A nanobody against a Lachnospiraceae acylphosphatase

A phenylalanine juts from a helix of this Lachnospiraceae acylphosphatase, offering an aromatic face beside charged residues and a neighbouring strand. The binder aimed at this site is a nanobody of 114 residues. All structures and effects described here come from computational prediction, with nothing measured experimentally.

Target sequence: MNKKIRRRFCFKGHVQGVGFRYKTYYLAQKYNVTGWVQNEFDGSVTSEVQGDEVSVDLILQALFNDRYIRIDDMETKALPLEENERGFAMRN

Starting nanobody: QVQLVETGGGLVQPGGSLRLSCTASGFTISTYYVTWYRQAPGKQRELVAVIFPAINATNYTDSVRGRFTISRDNTKNMVYLQMNSLKPEDTAVYYCNVMGRSSWGQGTQVTVSS

Structure prediction before any mutation:
């Protein structure tokens, strides 16, 4: 049984206007991950994701493999679990 | 104390190879996303390669795919970047970092020139 985790990511590069939030939302549904993804004013995308550790890695791998998304920098932070969180939201 | 030290840079001719090392102390590197970045003079730092902790997978930026290989040696608490078929545009200071850490090491200079 894989460990349940919560992490915040900040992605920089060519990450807005390329379907990033939509793909993240889709992948979250596929892997039963909760959280949110959001465009930032400075052109970056932030996301918090919570779920099985393997599922979170598979989401990241798919984002890195996308033909239109170019991630130039990725900052990450481990967070406490949000026990009552349901679903995955596209914000902004 | 948590430290990441980059070594292995140097001067190499186009087409040559180098292996960079990222040595971790104060924590177990294999449980983290380990990322190699590079920064050329006057340019923004760019992600080069990542090795994933849970799914034992790797990813690369397009400009290095097929030429660079990121790998991990858990017995030495180290991550490597094997750089083959080096080009002048690979010239940069190379850094490694892990998830949850906001500080950067000194980096290691890679220079590719004839």
């Amino acid at each position: 049984m894989n460990k349940k985790i919560r992490r915040r990511f900040c992605f920089k590069g060519h990450v807005q206007g390329v379907g990033f939030r939509y793909k993240t939302y889709y992948l979250a549904q596929k892997y039963n991950v909760t959280g949110w993804v959001q465009n930032e004013f400075d052109g970056s995308v932030t996301s918090e994701v919570q779920g099985d550790e393997v599922s979170v890695d598979l989401i990241l791998q798919a984002l890195f493999n996308d033909r239109y998304i170019r991630i130039d920098d990725m900052e990450t932070k481990a967070l406490p679990l949000e026990e009552n969180e349901r679903g995955f939201a596209m914000r902004n | 104390q948590v430290q990441l030290v980059e070594t292995g840079g140097g001067l190499v001719q186009p087409g040559g190879s180098l292996r960079l090392s990222c040595t971790a102390s104060g924590f177990t590197i294999s449980t983290y996303y380990v990322t190699w970045y590079r920064q050329a003079p006057g340019k923004q730092r760019e992600l080069v390669a990542v090795i994933f902790p849970a799914i034992n997978a790797t990813n690369y930026t397009d400009s290095v795919r097929g030429r660079f290989t990121i790998s991990r040696d858990n017995t030495k608490n180290m991550v490597y970047l094997q750089m083959n078929s080096l080009k002048p545009e690979d010239t940069a200071v190379y850094y490694c970092n892990v998830m949850g850490r906001s500080s950067w090491g000194q980096g290691t200079q890679v220079t590719v020139s004839s």

Numbering is sequential along each chain, with no antibody scheme applied. Initially, the binder's CDR2 loop lies along the target helix spanning E53 to N65, which includes that phenylalanine, F64. Binder framework residues and CDR3 meet the target strand from D72 to T76, while Y33 in CDR1 bridges the helix and the target's R7. Every design carries substitutions in the nanobody and is compared with the reference, meaning the best design so far.

1. Q: Which direction does predicted affinity move with F52L/I55N? A: Sharply downward. In the starting CDR2, F52 rests against the target's D57, L60 and Q61, and I55 against its V54, D57, L58 and Q61. The variant cannot be placed confidently, so its contacts are unknown. Shrinking one hydrophobic side chain and making the other polar plausibly weakens the hold on the helix.

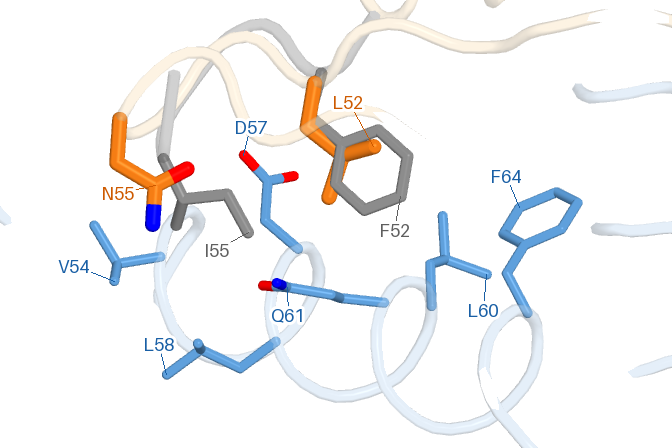
F52L/I55N beside target V54, D57, L58, L60, Q61 and F64, with old side chains gray, new ones orange and target residues blue. These views use one predicted model apiece and draw its polar contacts as dashes; a bond that most other predictions lack is treated as absent in the text.

2. Q: Would ordering P53V give me a better predicted binder than I have now? A: Yes, a far better one. This CDR2 proline only leans on the target's D57, whereas valine hydrogen-bonds to it through the backbone. Proline has no backbone NH, so supplying one to the aspartate probably explains the gain, even though binder G100 loses its backbone bond with target T76. This design becomes the reference.

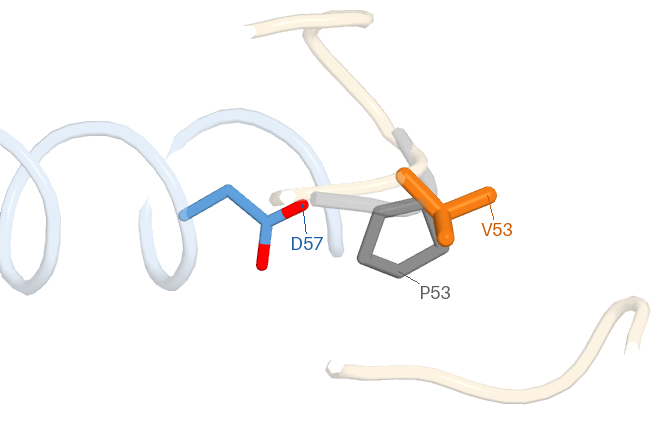
P53V with target D57.

3. Q: Does A57S/R101G represent an improvement in modelled binding? A: No, a regression. In CDR2, serine hydrogen-bonds to the target's Q61, which alanine only grazes. Position 101 in CDR3 makes no steady contact as either residue. The framework's hold on the strand loosens, however: Y37 loses its bond to the backbone of target M74, and L47 leaves target D72. The reference stands.

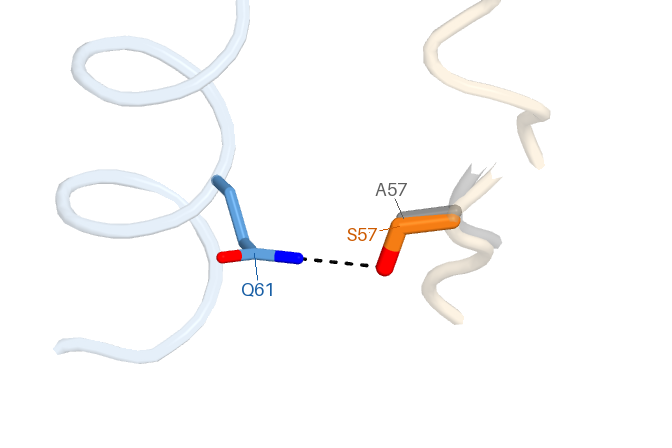
A57S with target Q61.

4. Q: True or false: R101G alone is predicted to bind less tightly than the reference. A: True, so it could account for the previous loss. Position 101 still has no steady partner, but its surroundings shift. Binder M99 gains target F64 and M74, and G100 bonds to the M74 backbone, while Y37 loses its bond there and L47 leaves F64. The effect seems indirect, perhaps through a more flexible CDR3.

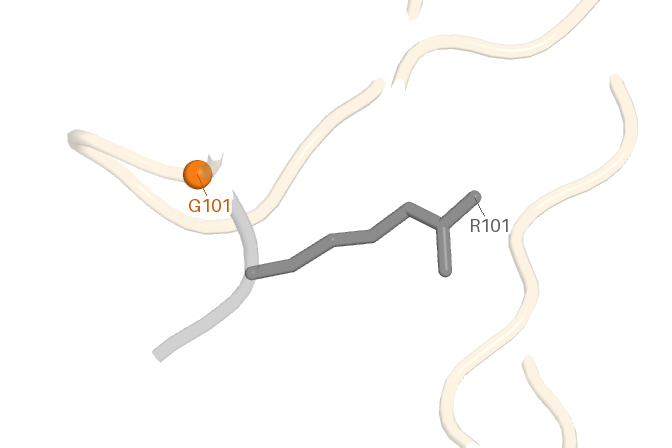
R101G, with the old binder laid onto the new pose and no target residue near enough to draw.

5. Q: Would you expect V34P/M99F to help this binder engage the target? A: Yes, it should help. In CDR3, phenylalanine lies against the target's M74, replacing methionine's contacts with R7 and T76. Position 34 in CDR1 has no steady contact before or after. Framework E46 also moves away from the like-charged target D72. Aromatic packing, less repulsion or a stiffer CDR1 could each contribute. Both substitutions enter the reference.

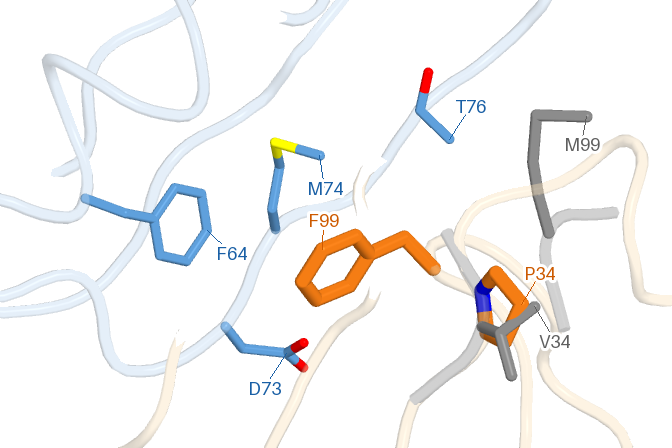
V34P/M99F with target F64, D73, M74 and T76.

6. Q: Predicted weaker or stronger: the binder with T31D/F52Y? A: Much weaker. Position 31 in CDR1 only brushes the target's R7 either way. Tyrosine keeps the phenylalanine's contacts with target D57, L60, Q61 and F64, although binder N59 slips off F64. These contacts hardly explain so large a loss; burying a hydroxyl against the helix may be costly.

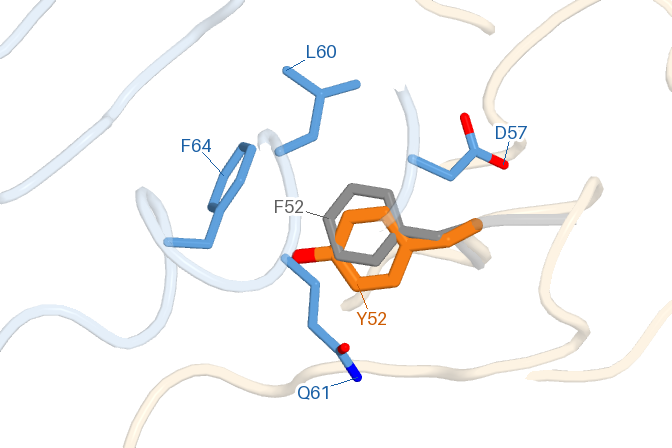
F52Y with target D57, L60, Q61 and F64.

7. Q: Which way does computed affinity move with F52Q/G100Q? A: Steeply downward. Q52 bonds to the backbone of target D57 and still meets Q61, but gives up L60 and F64, and binder V53 loses its bond to D57. In CDR3, position 100 remains marginal to the strand. A polar bond seems a poor exchange for the ring's hydrophobic packing, though either substitution may contribute.

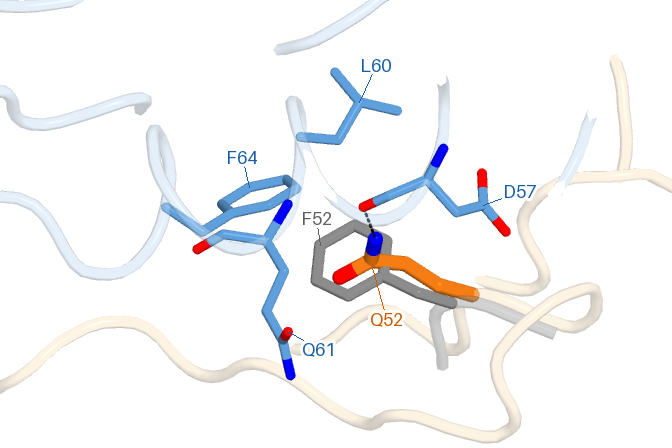
F52Q with target D57, L60, Q61 and F64.

8. Q: Would ordering Y33F/A54Q give me a better binder, as predicted? A: No, a worse one. Binder Y33 hydrogen-bonds to the target's R7 and D57; phenylalanine loses both while lying against L60, M74 and T76. In CDR2, Q54 keeps alanine's backbone bond to target D57 but loses contact with target V54. The missing hydroxyl is a likely cause, though it is not tested alone.

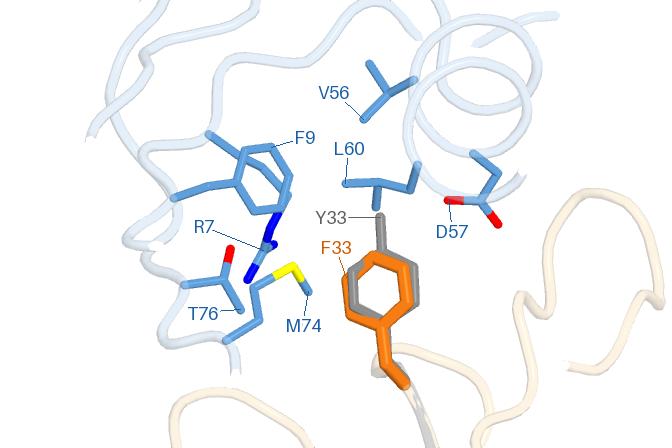
Y33F with target R7, F9, D57, L60, M74 and T76.

9. Q: Does I55H/G100K improve predicted binding? A: No, it is a large regression. Histidine gains a hydrogen bond to the target's Q61 and keeps D57 and L58, but loses isoleucine's contact with V54. K100 merely grazes target E75, forming no salt bridge. The target's V54 and L58 probably suit a branched aliphatic partner better than a polar ring.

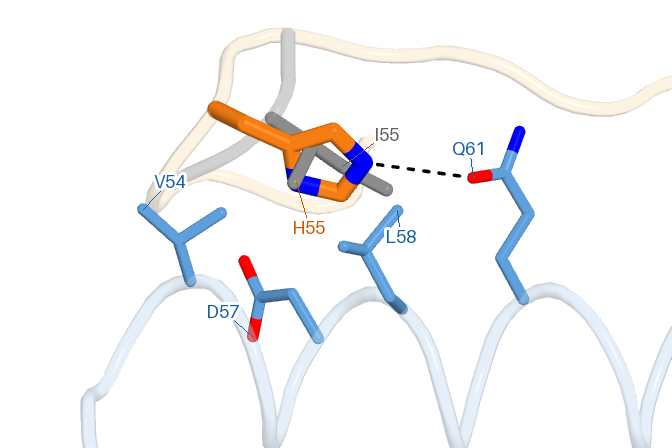
I55H with target V54, D57, L58 and Q61.

10. Q: True or false: R101G, now made alongside P34 and F99, is predicted to bind less tightly than the reference. A: False; it binds more tightly in the prediction. Glycine only skims the target's E75, but binder G100 regains its backbone bond with target T76, despite E46 nearing target D72 again. The substitution that hurts in design 4 helps here, suggesting that its value depends on the surrounding loops. It joins the reference.

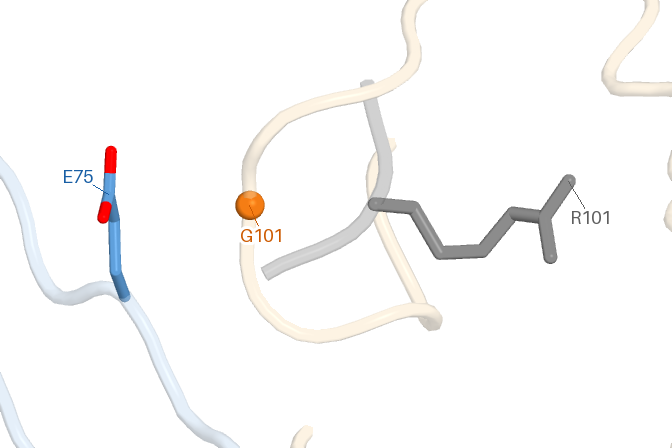
R101G with target E75.

11. Q: Would you expect T31D/Y32G to help engagement? A: Yes, it should. In CDR1, D31 barely reaches the target's R7, and glycine gives up Y32's contact with target T76. Binder F99 now packs against T76 and takes over the backbone bond from G100, while G101's backbone bonds to target D73. Y37 loses its bond to target M74, and E46 withdraws from target D72. Removing the tyrosine may make room for CDR3, but neither substitution is isolated. Both carry forward.

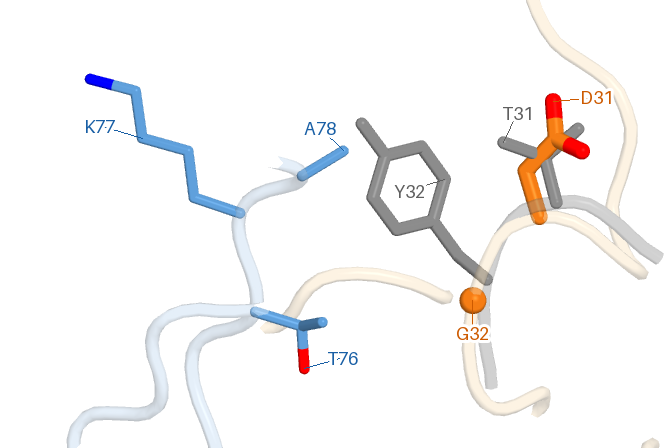
T31D/Y32G with target T76, K77 and A78.

12. Q: Weaker or stronger in the prediction: the binder with N59D? A: Neither. This CDR2 asparagine rests on the target's F64 and hydrogen-bonds to N65, whereas aspartate scarcely reaches either. Those contacts at the helix's end apparently add little. The reference keeps N59.

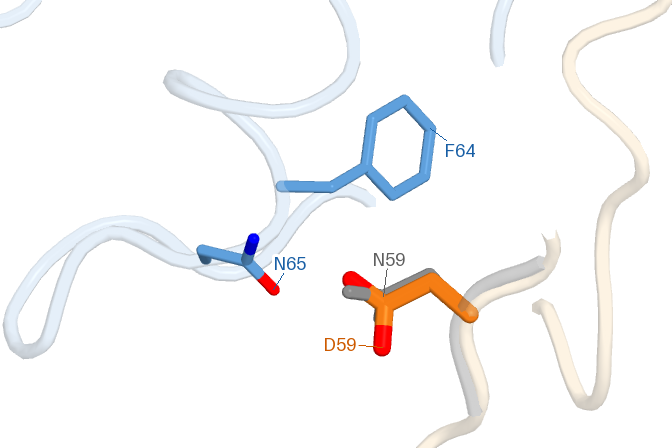
N59D with target F64 and N65.

13. Q: Which direction does predicted affinity move with F99Y? A: Nowhere; it stays about level. Tyrosine preserves both the packing and the backbone bond with the target's T76. The added hydroxyl finds no partner and seems to cost nothing. The reference keeps F99.

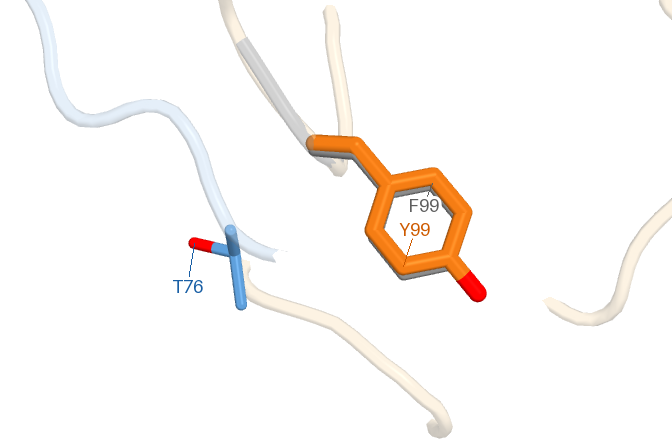
F99Y with target T76.

14. Q: Would ordering Y33H/G100E give me a better predicted binder? A: No, a worse one. Histidine keeps the bond to target D57 and contact with F9, L60 and M74, but loses R7 and T76. E100 takes over F99's backbone bond with T76 while placing its charge near the target's E75, and G101 loses its bond to target D73. Shorter reach and repulsion are both plausible causes.

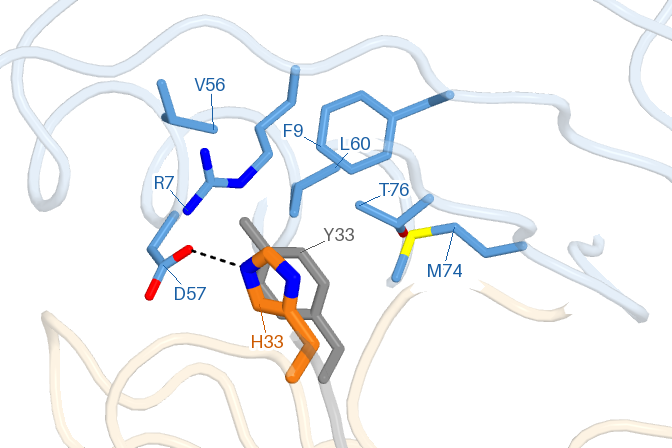
Y33H with target R7, F9, D57, L60, M74 and T76.

15. Q: Does A57S/G101S represent an improvement in computed binding? A: No; it is neither better nor worse. Binder S57 again bonds to the target's Q61. S101 lacks glycine's backbone bond to target D73, and F99 stops packing on target T76. These changes may cancel, or each may matter little. The reference is unchanged.

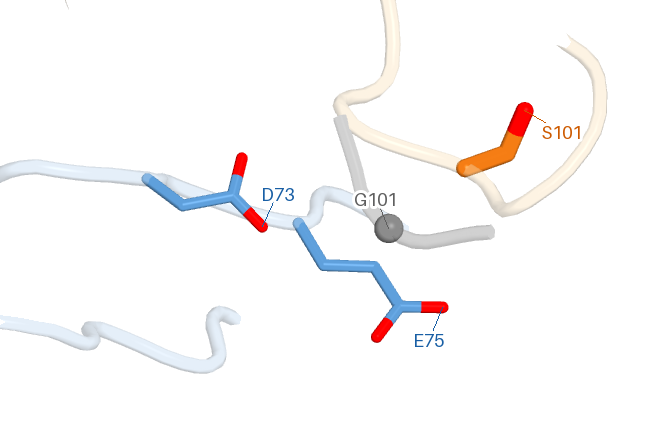
G101S with target D73 and E75.

16. Q: True or false: Y33N/G100E is predicted to bind less tightly than the reference. A: True. Asparagine retains the bond to the target's D57 but loses the one to R7, along with all of the ring's packing. E100 sits loosely near target T76, K77 and A78, and both F99 and G101 lose their backbone bonds to the strand. A small polar residue seems unable to replace tyrosine, though G100E may share the blame.

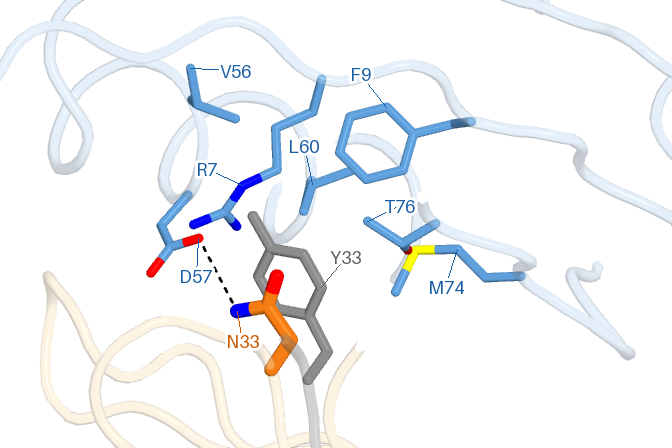
Y33N with target R7, F9, D57, L60, M74 and T76.

17. Q: Would you expect Y33A/N59M to help this binder engage the target? A: No, it should hinder engagement greatly. Alanine makes no steady contact where tyrosine spans helix and strands. Methionine lies against the target's F64 and N65 without asparagine's hydrogen bond. Since N59D is tolerated, the space left at position 33 is the likelier cause.

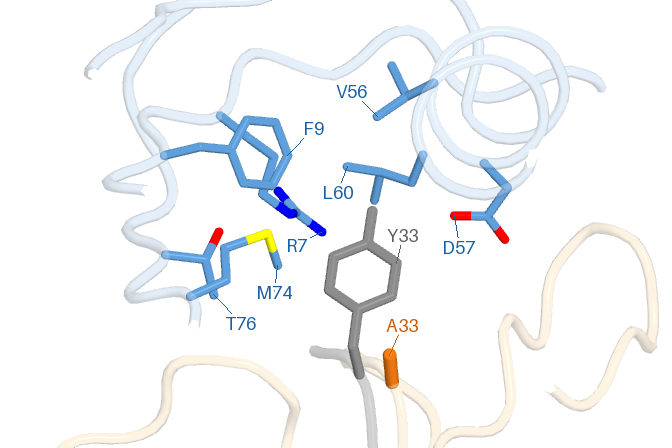
Y33A with target R7, F9, D57, L60, M74 and T76.

18. Q: Predicted weaker or stronger: the binder with I55W? A: Far weaker. Isoleucine fits against the target's V54, D57, L58 and Q61, but tryptophan only grazes L58. The disruption spreads: binder Y33 loses target D57, and binder A54 leaves target E53. This lone substitution suggests that shape matters here as well as hydrophobicity.

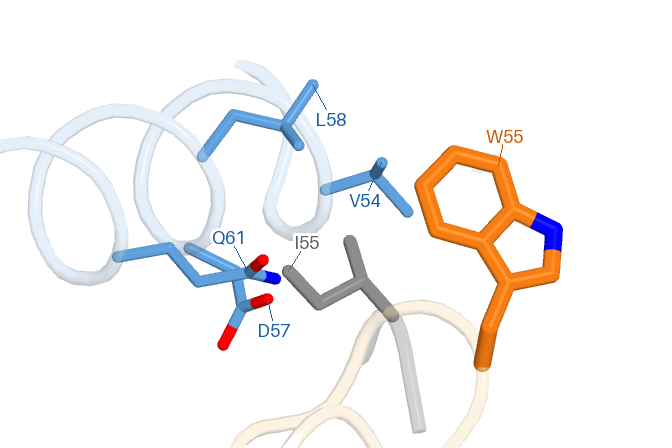
I55W with target V54, D57, L58 and Q61.

19. Q: Which way does modelled affinity move with Y33P/I55V? A: Sharply downward. Proline touches only the target's M74 and T76, losing the bonds to R7 and D57. Valine keeps target V54, D57 and L58 but falls short of Q61, and binder G101 loses its bond to target D73. Losing tyrosine probably dominates, although valine's own cost is unknown.

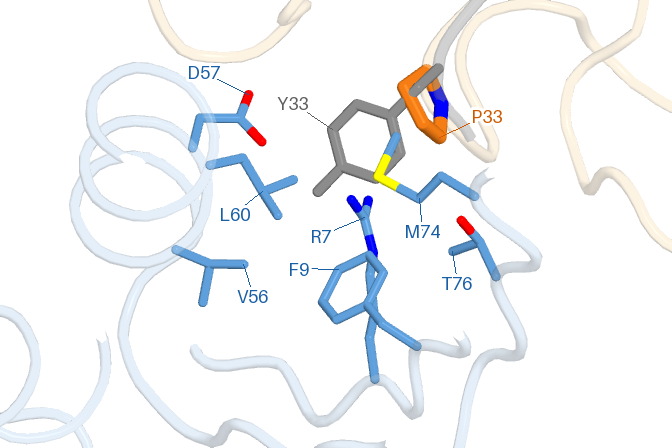
Y33P with target R7, F9, D57, L60, M74 and T76.

The best design overall is design 11, carrying T31D/Y32G/V34P/P53V/M99F/R101G. It is predicted to bind far better than the starting nanobody, and its modelled interface is confident.

Final nanobody: QVQLVETGGGLVQPGGSLRLSCTASGFTISDGYPTWYRQAPGKQRELVAVIFVAINATNYTDSVRGRFTISRDNTKNMVYLQMNSLKPEDTAVYYCNVFGGSSWGQGTQVTVSS

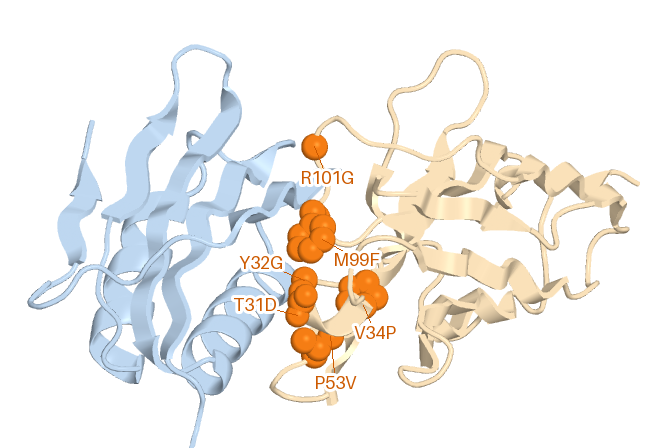
The final complex, with the target pale blue, the binder pale orange and side chains that differ from the start as orange spheres.

The predictions favor a binder that surrounds the target's D57 with hydrogen bonds and covers the nearby hydrophobic helix surface. That means tyrosine at binder position 33, linking target R7 and D57, and backbone NH groups at binder positions 53 and 54. It also means phenylalanine at 52, against target L60 and F64, and isoleucine at 55, against target V54 and L58. Every design replacing Y33, F52 or I55 fares worse, although only I55W is tested alone.

Along the target strand, framework Y37 and L47 meet D73 and D72, and the predictions favor phenylalanine or tyrosine at binder position 99, bonding through its backbone to target T76. Glycine at 101 helps only in the right setting, while position 59 tolerates aspartate. The choices to avoid appear to be proline at 53, polar groups at 52, polar or bulky residues at 55, any loss of tyrosine's ring or hydroxyl at 33, and long side chains at 100, which appear only in paired substitutions that lower predicted binding.